# Editing a minibinder against a molluscan gamma-glutamylcyclotransferase

The starting design was an 80-residue minibinder whose two helices, joined by a loop, lay against a gamma-glutamylcyclotransferase from a mollusc.

Target sequence: MSAHTFTYFAYGSNLLKERLLLRNPTAEFKSIASLKDYRLKFEAIQDPDNSRWHGSIATIEEQTGANVWGAVWELDLKDLPNLDKQEGIYRGFDVKVVYPEGQEVVCRTYKLDKTGNPAYDSRPSPHYKDVILRGAKGLQLPHDYLNFLQNIPDNGYQGSVKVYEDVLKMLGETK

Starting design: NPILEALQAEKDTLSAQMAPLQDEIHALQDEKDQYEEDSPEANAISEAIFKVFAKYYPLYDRKQYLRDIYLAVEAILAQN

Computed backbone of the complex, before any changes:
Amino acid sequence: MSAHTFTYFAYGSNLLKERLLLRNPTAEFKSIASLKDYRLKFEAIQDPDNSRWHGSIATIEEQTGANVWGAVWELDLKDLPNLDKQEGIYRGFDVKVVYPEGQEVVCRTYKLDKTGNPAYDSRPSPHYKDVILRGAKGLQLPHDYLNFLQNIPDNGYQGSVKVYEDVLKMLGETK
Amino acid sequence: NPILEALQAEKDTLSAQMAPLQDEIHALQDEKDQYEEDSPEANAISEAIFKVFAKYYPLYDRKQYLRDIYLAVEAILAQN
Repeated sequence: MSAHTFTYFAYGSNLLKERLLLRNPTAEFKSIASLKDYRLKFEAIQDPDNSRWHGSIATIEEQTGANVWGAVWELDLKDLPNLDKQEGIYRGFDVKVVYPEGQEVVCRTYKLDKTGNPAYDSRPSPHYKDVILRGAKGLQLPHDYLNFLQNIPDNGYQGSVKVYEDVLKMLGETK
Repeated sequence: NPILEALQAEKDTLSAQMAPLQDEIHALQDEKDQYEEDSPEANAISEAIFKVFAKYYPLYDRKQYLRDIYLAVEAILAQN
């Protein structure tokens, strides 16, 4: 690791290279990894109709015995303020993650500080879920974890999601 | 080791080519952020960003490929 880089653990939409690179072109993949004693959650902090993904967004919460699979990326330090700004309502902090071969690495990651509004649908949009699944499959996260992600219910929203359209263009998929 | 040195030199060359494109992408993203999401202005800037990524991706993918080769050679050398 150079003195000008930092490591970032992604577990949501930034599992997909094409999504991450849109705002963080210095990102380079290092490895998949497991964050132990955390579980993946989806929270609706904003009204889905006024949110970027038109649905809940991914976060993590401490839970003994659970784990979250994700990706470790190396980024240039010049991207750290942009990554923090892009995460917006998320709080950045350091976690220790474990590579499949057992090596431990300290990474920056992000979580929500507050619970979702119970009046809002807590399910992600199909668009958000698709980005997560594409990233997870492309990185070859463990099979049982892929099944877990596949079985997360979505909110059935069928309208436009601009950030999703940008991701599809990065993938070379035409509408 | 001369193989590792050659691989690192090509990775460094790719990094030098990638850096101005990274700067251009950052500048365009900063400009886009001044407009409302999905506005005509933001969408026009997005098209410019995608054109830069079309130049960037071949360099990025080649560097990742060279990283994979570098690690494989390094692992082979460590066995001896």

The binder's first helix ran past the target's Arg23, Pro25 and Thr26. Its second presented aromatic side chains to the target's Leu21, Leu22, Pro25 and Met170, and salt bridges ringed the site. Every structure here was computed, and every outcome came from comparing predicted interfaces, with nothing measured.

## Round 1: His26→Ser and Phe53→Ile

The binder with His26→Ser and Phe53→Ile was predicted to be comparable to the starting design, which remained the working design. His26 had rested on the target's Pro25 and Lys78 and hydrogen-bonded to Asp79, whereas serine only grazed Pro25. Isoleucine kept the target's Leu22 but gave up Leu21 and Met170. New contacts from the binder's Tyr57 and Tyr60 may have compensated.

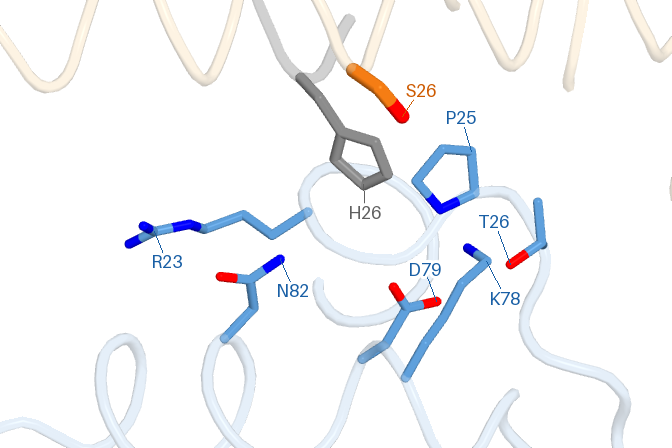
His26→Ser near the target's Pro25, Lys78 and Asp79, with the old side chain gray, the new one orange and target residues blue. In every panel, a dashed line is a polar contact in that particular model; the description keeps to bonds found in a majority of the models.

## Round 2: Phe50→Tyr and Phe53→Asn

Introducing Phe50→Tyr and Phe53→Asn lowered predicted binding sharply, and the pair was dropped. The model could no longer place the binder reliably. Both phenylalanines had touched the target's Met170, and Phe53 had also covered Leu21 and Leu22. A small polar amide plausibly suited that greasy surface poorly, though this round could not separate the edits.

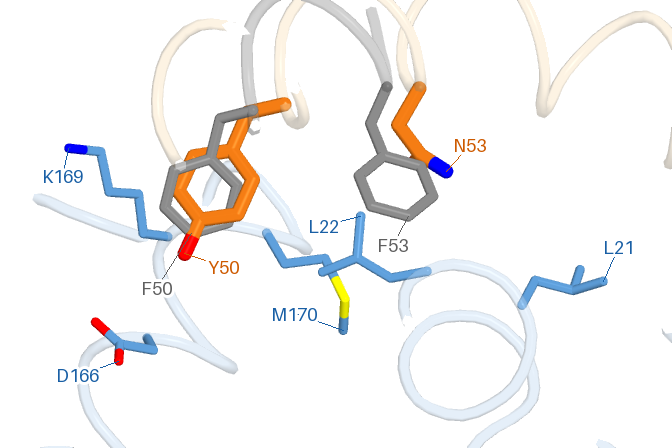
Phe50→Tyr and Phe53→Asn with the target's Leu21, Leu22, Asp166, Lys169 and Met170.

## Round 3: Tyr60→Phe

Predicted affinity after Tyr60→Phe improved, and this variant became the working design. Tyrosine had lain against the target's Leu21 and hydrogen-bonded to the backbone of Ala27. Phenylalanine gave up that bond, kept Leu21 and reached Trp73, suggesting that a wholly nonpolar ring fitted better here. Other contacts shifted too: the binder's Ile49 met the target's Leu22, while its His26 lost the bond to Asp79.

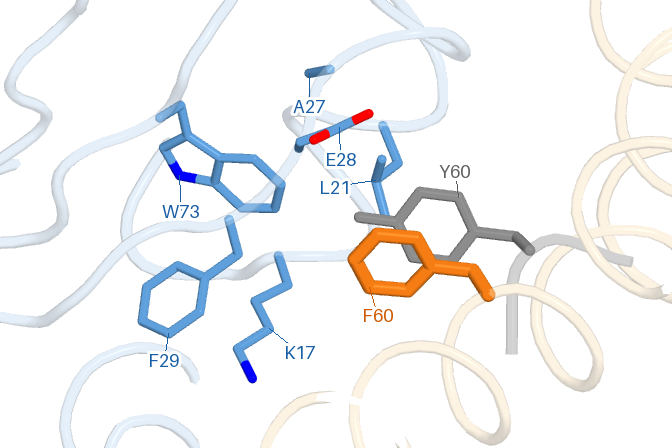
Tyr60→Phe with the target's Leu21, Ala27 and Trp73.

## Round 4: His26→Tyr and Ala75→Glu

After His26→Tyr and Ala75→Glu, the binder was expected to bind more tightly, and both edits were carried forward. Histidine had by now been touching only the target's Pro25. The longer tyrosine covered Pro25 and Thr26 and hydrogen-bonded to Thr26 and Asp79. Position 75 made no lasting target contact in either form, so the ring was the likelier contributor, although it was not isolated.

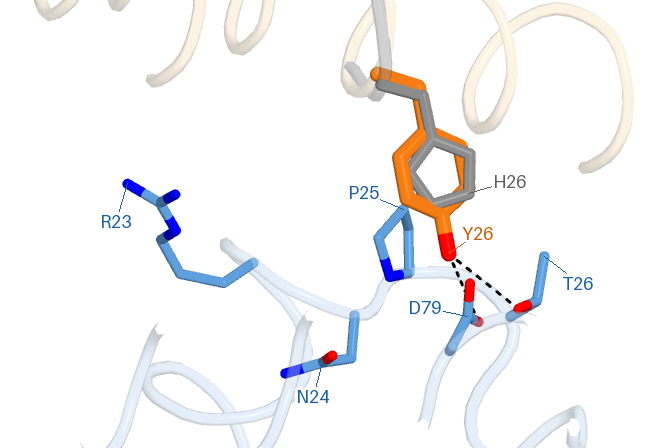
His26→Tyr with the target's Pro25, Thr26 and Asp79.

## Round 5: Gln22→Phe, Gln29→Arg, Glu37→Ala and Tyr57→Phe

As a result of Gln22→Phe, Gln29→Arg, Glu37→Ala and Tyr57→Phe, much predicted affinity was lost, and none was kept. Phe22 and Arg29 lacked the glutamines' hydrogen bonds to the target's backbone at Pro25 and Leu22, respectively. Arg29 also brought positive charge near the target's Arg23, and Ala37 could not form the salt bridge to Arg52. Phe57 retained the target's Glu18 and Leu21 and added Met170. The polar losses may have accumulated.

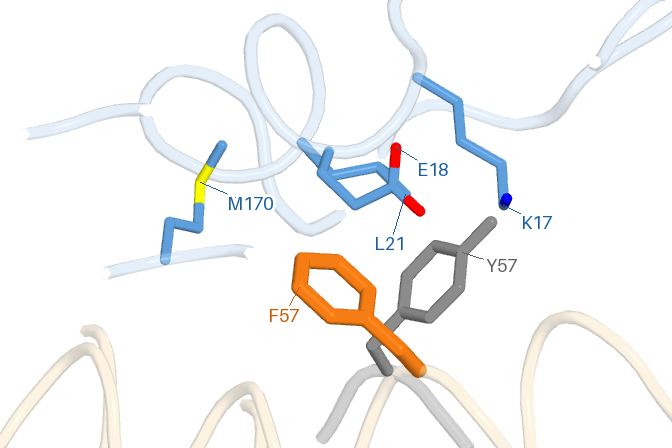
Tyr57→Phe with the target's Glu18, Leu21 and Met170.

## Round 6: Pro2→Glu and Gln29→Trp

The Pro2→Glu, Gln29→Trp variant was modelled as binding about as tightly as the working design and was not adopted. Position 2 stayed out of the interface. Tryptophan, whose ring NH can donate a hydrogen bond, preserved glutamine's bond to the target's Leu22 backbone and lay against both Leu22 and Arg23. Lost bonds to the target's Asp79 and Lys162 may have offset the extra packing.

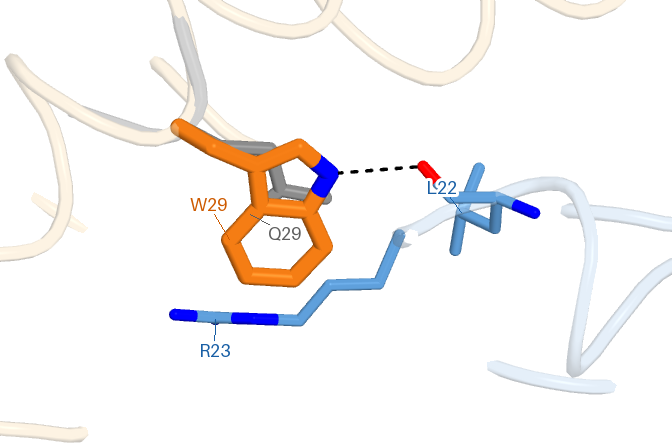
Gln29→Trp with the target's Leu22 and Arg23.

## Round 7: Gln22→Arg and Tyr56→Arg

With Gln22→Arg and Tyr56→Arg, the binder was a far weaker predicted candidate than the working design, which stood. Arg22 still touched the target's Pro25 and Thr26 but lost the bond to Pro25's backbone. Arg56 reproduced tyrosine's packing and hydrogen bond at that proline. These modest changes hardly explained so large a drop; crowding two positive charges around a nonpolar ring may have been costly.

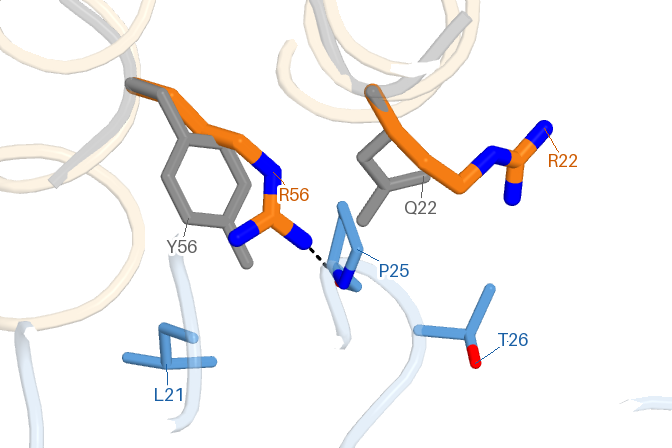
Gln22→Arg and Tyr56→Arg with the target's Leu21, Pro25 and Thr26.

## Round 8: Phe53→Trp and Arg67→Trp

Introducing Phe53→Trp and Arg67→Trp greatly weakened computed binding, and both were discarded. Trp53 kept phenylalanine's contacts with the target's Glu18, Leu21, Leu22 and Met170, and added a bond to Met170's backbone. Arg67 had hydrogen-bonded to the backbone of the target's Lys30, despite their like charges, whereas Trp67 merely brushed Phe29 and Lys30. Either that loss or extra bulk at position 53 could have been responsible.

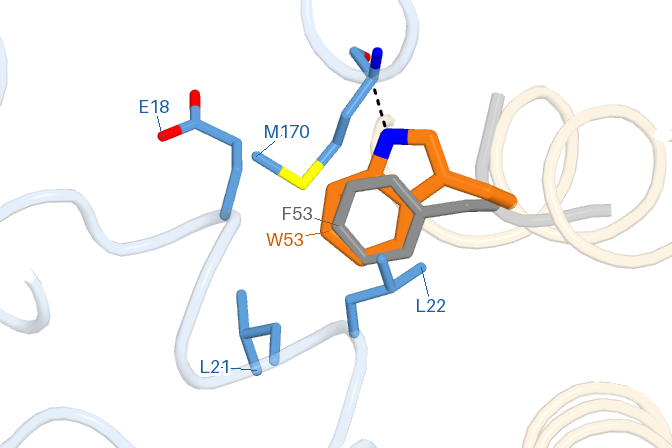
Phe53→Trp with the target's Glu18, Leu21, Leu22 and Met170.

## Round 9: Ile49→Val and Tyr56→Gln

Modelled affinity after Ile49→Val and Tyr56→Gln was reduced, so the working design stayed. Valine still reached the target's Leu22. Glutamine retained tyrosine's bond to the backbone of the target's Pro25 but no longer lay against its ring. This hinted that nonpolar coverage mattered more there than the hydrogen bond, although the smaller valine may have contributed.

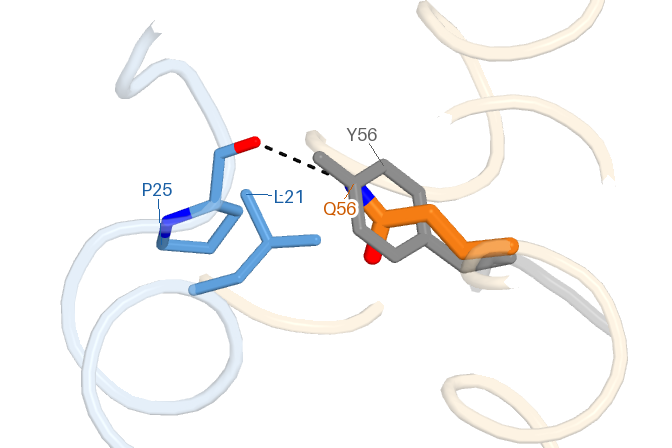
Tyr56→Gln with the target's Leu21 and Pro25.

## Round 10: Asp23→Glu

After Asp23→Glu, the binder was expected to bind as before, and the edit was left out. The aspartate's original salt bridge to the target's Lys78 had disappeared in round 3, and the longer glutamate found no steady partner either.

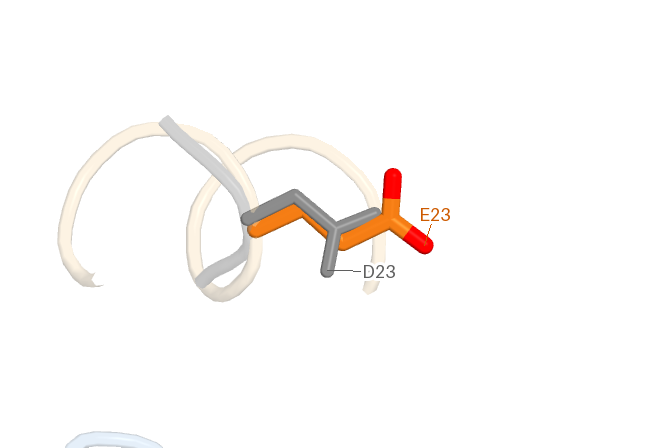
Asp23→Glu, with no target residue close enough to be drawn.

## Round 11: Tyr26→Phe

With Tyr26→Phe, predicted affinity was neither appreciably gained nor lost, and tyrosine stayed. Phenylalanine still covered the target's Pro25 and Thr26 but, lacking a hydroxyl, made no bonds to Thr26 or Asp79. This single edit suggested that those bonds added little, perhaps because water could satisfy the same groups.

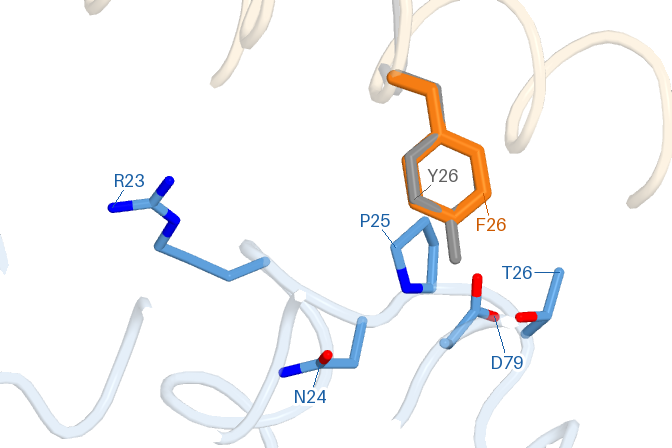
Tyr26→Phe with the target's Pro25, Thr26 and Asp79.

## Round 12: Gln64→Trp

The Gln64→Trp variant was predicted to bind about as tightly as the working design and was set aside. Glutamine had touched the target's Phe29 and hydrogen-bonded to its backbone. Tryptophan exchanged that bond for broader packing across Lys17, Phe29 and Leu139, apparently an even trade.

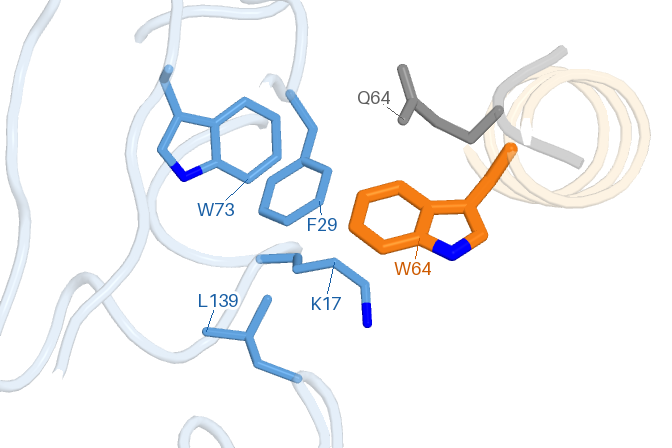
Gln64→Trp with the target's Lys17, Phe29 and Leu139.

## Round 13: Phe50→Leu and Tyr57→Asp

The binder with Phe50→Leu and Tyr57→Asp was a much weaker candidate in the predictions and went no further. Leucine retained the target's Leu22, Lys169 and Met170 but lost Asp166. Asp57 gained a salt bridge to the target's Lys17, yet abandoned tyrosine's packing on Glu18 and Leu21 and put negative charge beside Glu18. Repulsion and lost coverage probably outweighed the new bridge.

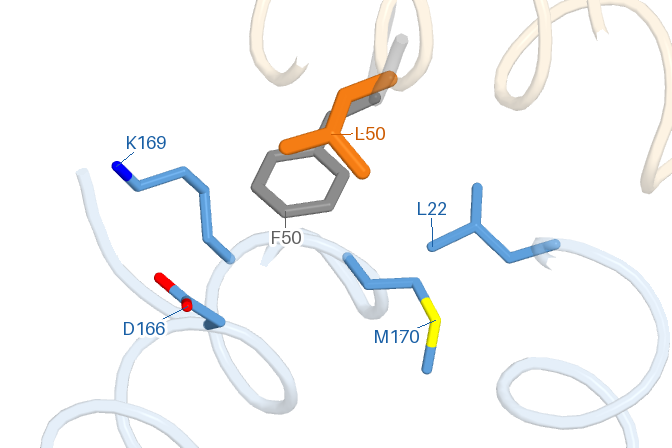
Phe50→Leu with the target's Leu22, Asp166, Lys169 and Met170.

## Round 14: Glu47→Tyr, Phe53→Glu, Tyr56→Phe and Tyr57→Phe

Introducing Glu47→Tyr, Phe53→Glu, Tyr56→Phe and Tyr57→Phe cut predicted binding severely, and all were dropped. No dependable binding arrangement emerged. Judging from the earlier structure, Tyr47 would forfeit the salt bridge to the target's Lys169, and Phe56 the bond to Pro25. Phe57 would lose only a hydroxyl. Glu53 would put a charge against the target's Leu21, Leu22 and Met170, near Glu18, making it a plausible but unproven cause.

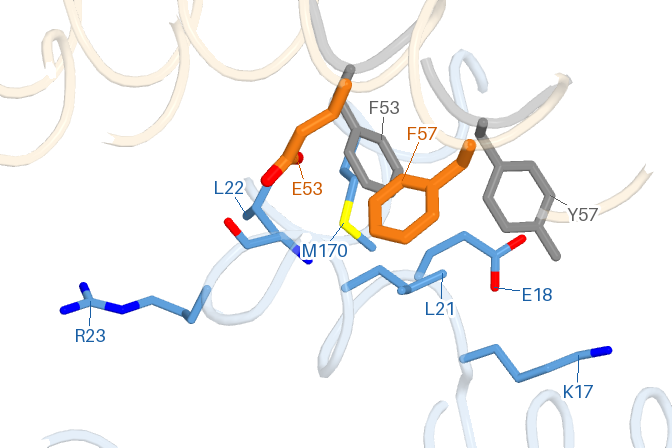
Phe53→Glu and Tyr57→Phe laid onto the earlier design's pose, with the target's Glu18, Leu21, Leu22 and Met170.

## Round 15: Gln29→Trp, Lys32→His, Tyr56→Met and Tyr65→Phe

Computed affinity after Gln29→Trp, Lys32→His, Tyr56→Met and Tyr65→Phe improved, and all four entered the working design. Trp29 again kept the backbone bond to the target's Leu22 while covering Leu22 and Arg23. His32 just reached Arg23, where lysine had made no steady contact. Met56 lost the bond to the target's Pro25 but kept the packing, the reverse of glutamine in round 9. Position 65 remained outside the interface. Since Trp29 had brought no clear gain in round 6, the credit belonged to the combination.

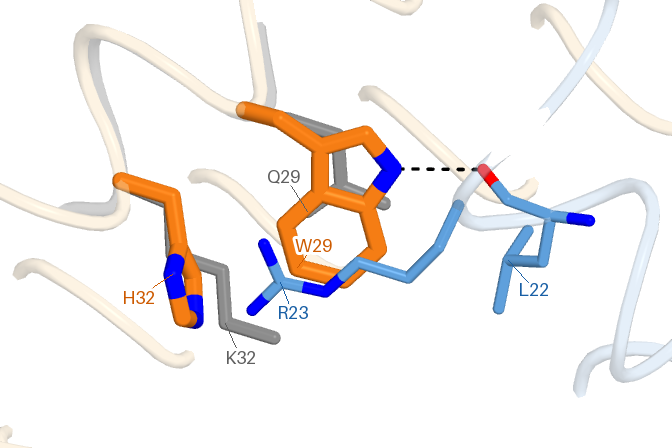
Gln29→Trp and Lys32→His with the target's Leu22 and Arg23.

## Round 16: Phe50→Tyr

After Phe50→Tyr, predicted binding was much as before, and phenylalanine was retained. Tyrosine kept the target's Leu22, Lys169 and Met170, losing only Asp166. Although the surrounding design had changed, this tolerance pointed to Asn53 as the likelier source of the drop in round 2.

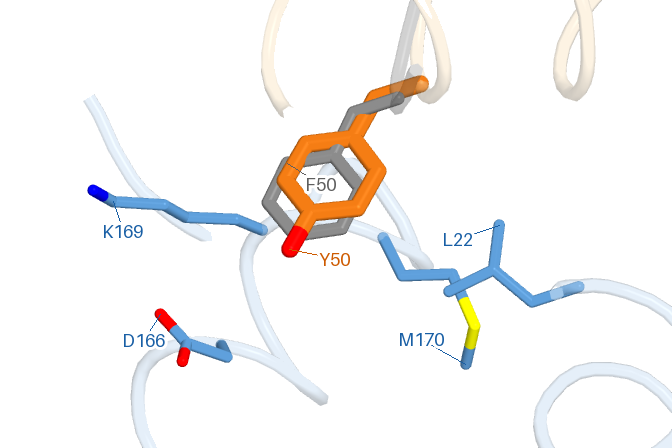
Phe50→Tyr with the target's Leu22, Asp166, Lys169 and Met170.

## Round 17: Tyr57→His and Phe60→Ala

As a result of Tyr57→His and Phe60→Ala, predicted affinity fell, and neither was kept. Histidine touched the target's Met170 instead of Glu18 and Leu21, while alanine was too short to reach Leu21 or Trp73. Both edits thus withdrew cover from Leu21, which probably hurt. Salt bridges to the target's Arg52 and Lys162 also disappeared.

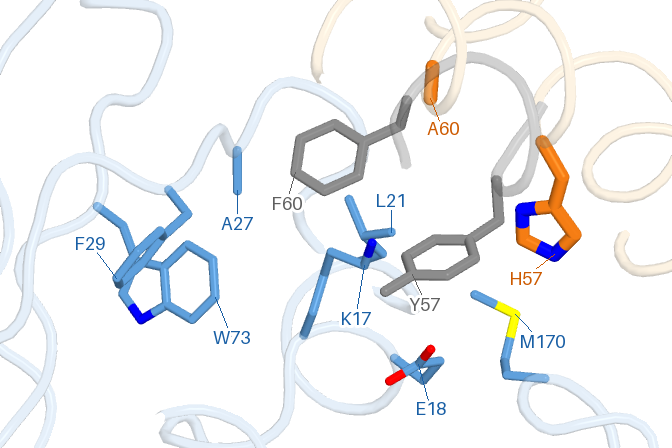
Tyr57→His and Phe60→Ala with the target's Glu18, Leu21, Trp73 and Met170.

## The final design

The best design came from round 15 and carried His26→Tyr, Gln29→Trp, Lys32→His, Tyr56→Met, Tyr60→Phe, Tyr65→Phe and Ala75→Glu. Its interface was confidently modelled, and it was predicted to bind far better than the starting design.

Final sequence: NPILEALQAEKDTLSAQMAPLQDEIYALWDEHDQYEEDSPEANAISEAIFKVFAKMYPLFDRKQFLRDIYLAVEEILAQN

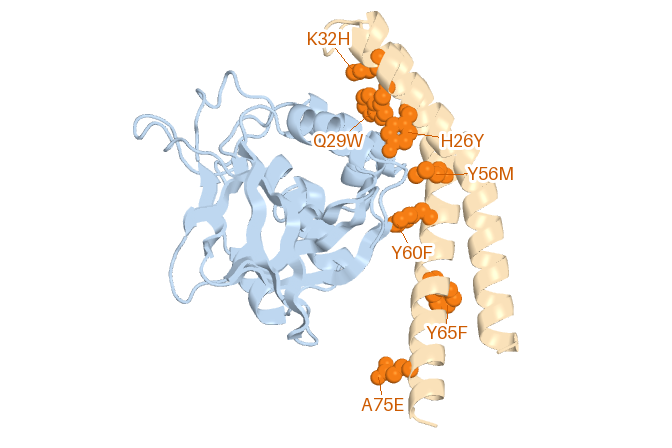
The whole final complex, with the target pale blue, the binder pale orange and side chains that differ from the start as orange spheres.

## What this target wants from a binder

The predictions favored nonpolar coverage of the target's Leu21, Leu22, Pro25, Trp73 and Met170. On the binder, that meant phenylalanine or tyrosine at 50, phenylalanine at 53 (isoleucine was tolerated in one pairing), tyrosine at 57 and phenylalanine at 60, the only improvement isolated by a single edit. Around the target's Pro25, they favored tyrosine or phenylalanine at binder position 26 and, within a combination, methionine at 56. Tryptophan at 29 supplied both packing and a backbone bond.

The favored design also kept hydrogen bonds to the target's backbone from Gln22 and Arg67. Its Asp33, Glu37, Asp38 and Glu47 paired with the target's Arg23, Arg52, Lys162 and Lys169, and its Lys63 with Glu28.

The predictions disfavored variants with polar, charged or oversized residues at binder position 53, acid at 57, arginine at 22, 29 or 56, glutamine at 56, or alanine at 60. All were tested alongside other edits, so each warning remained an inference.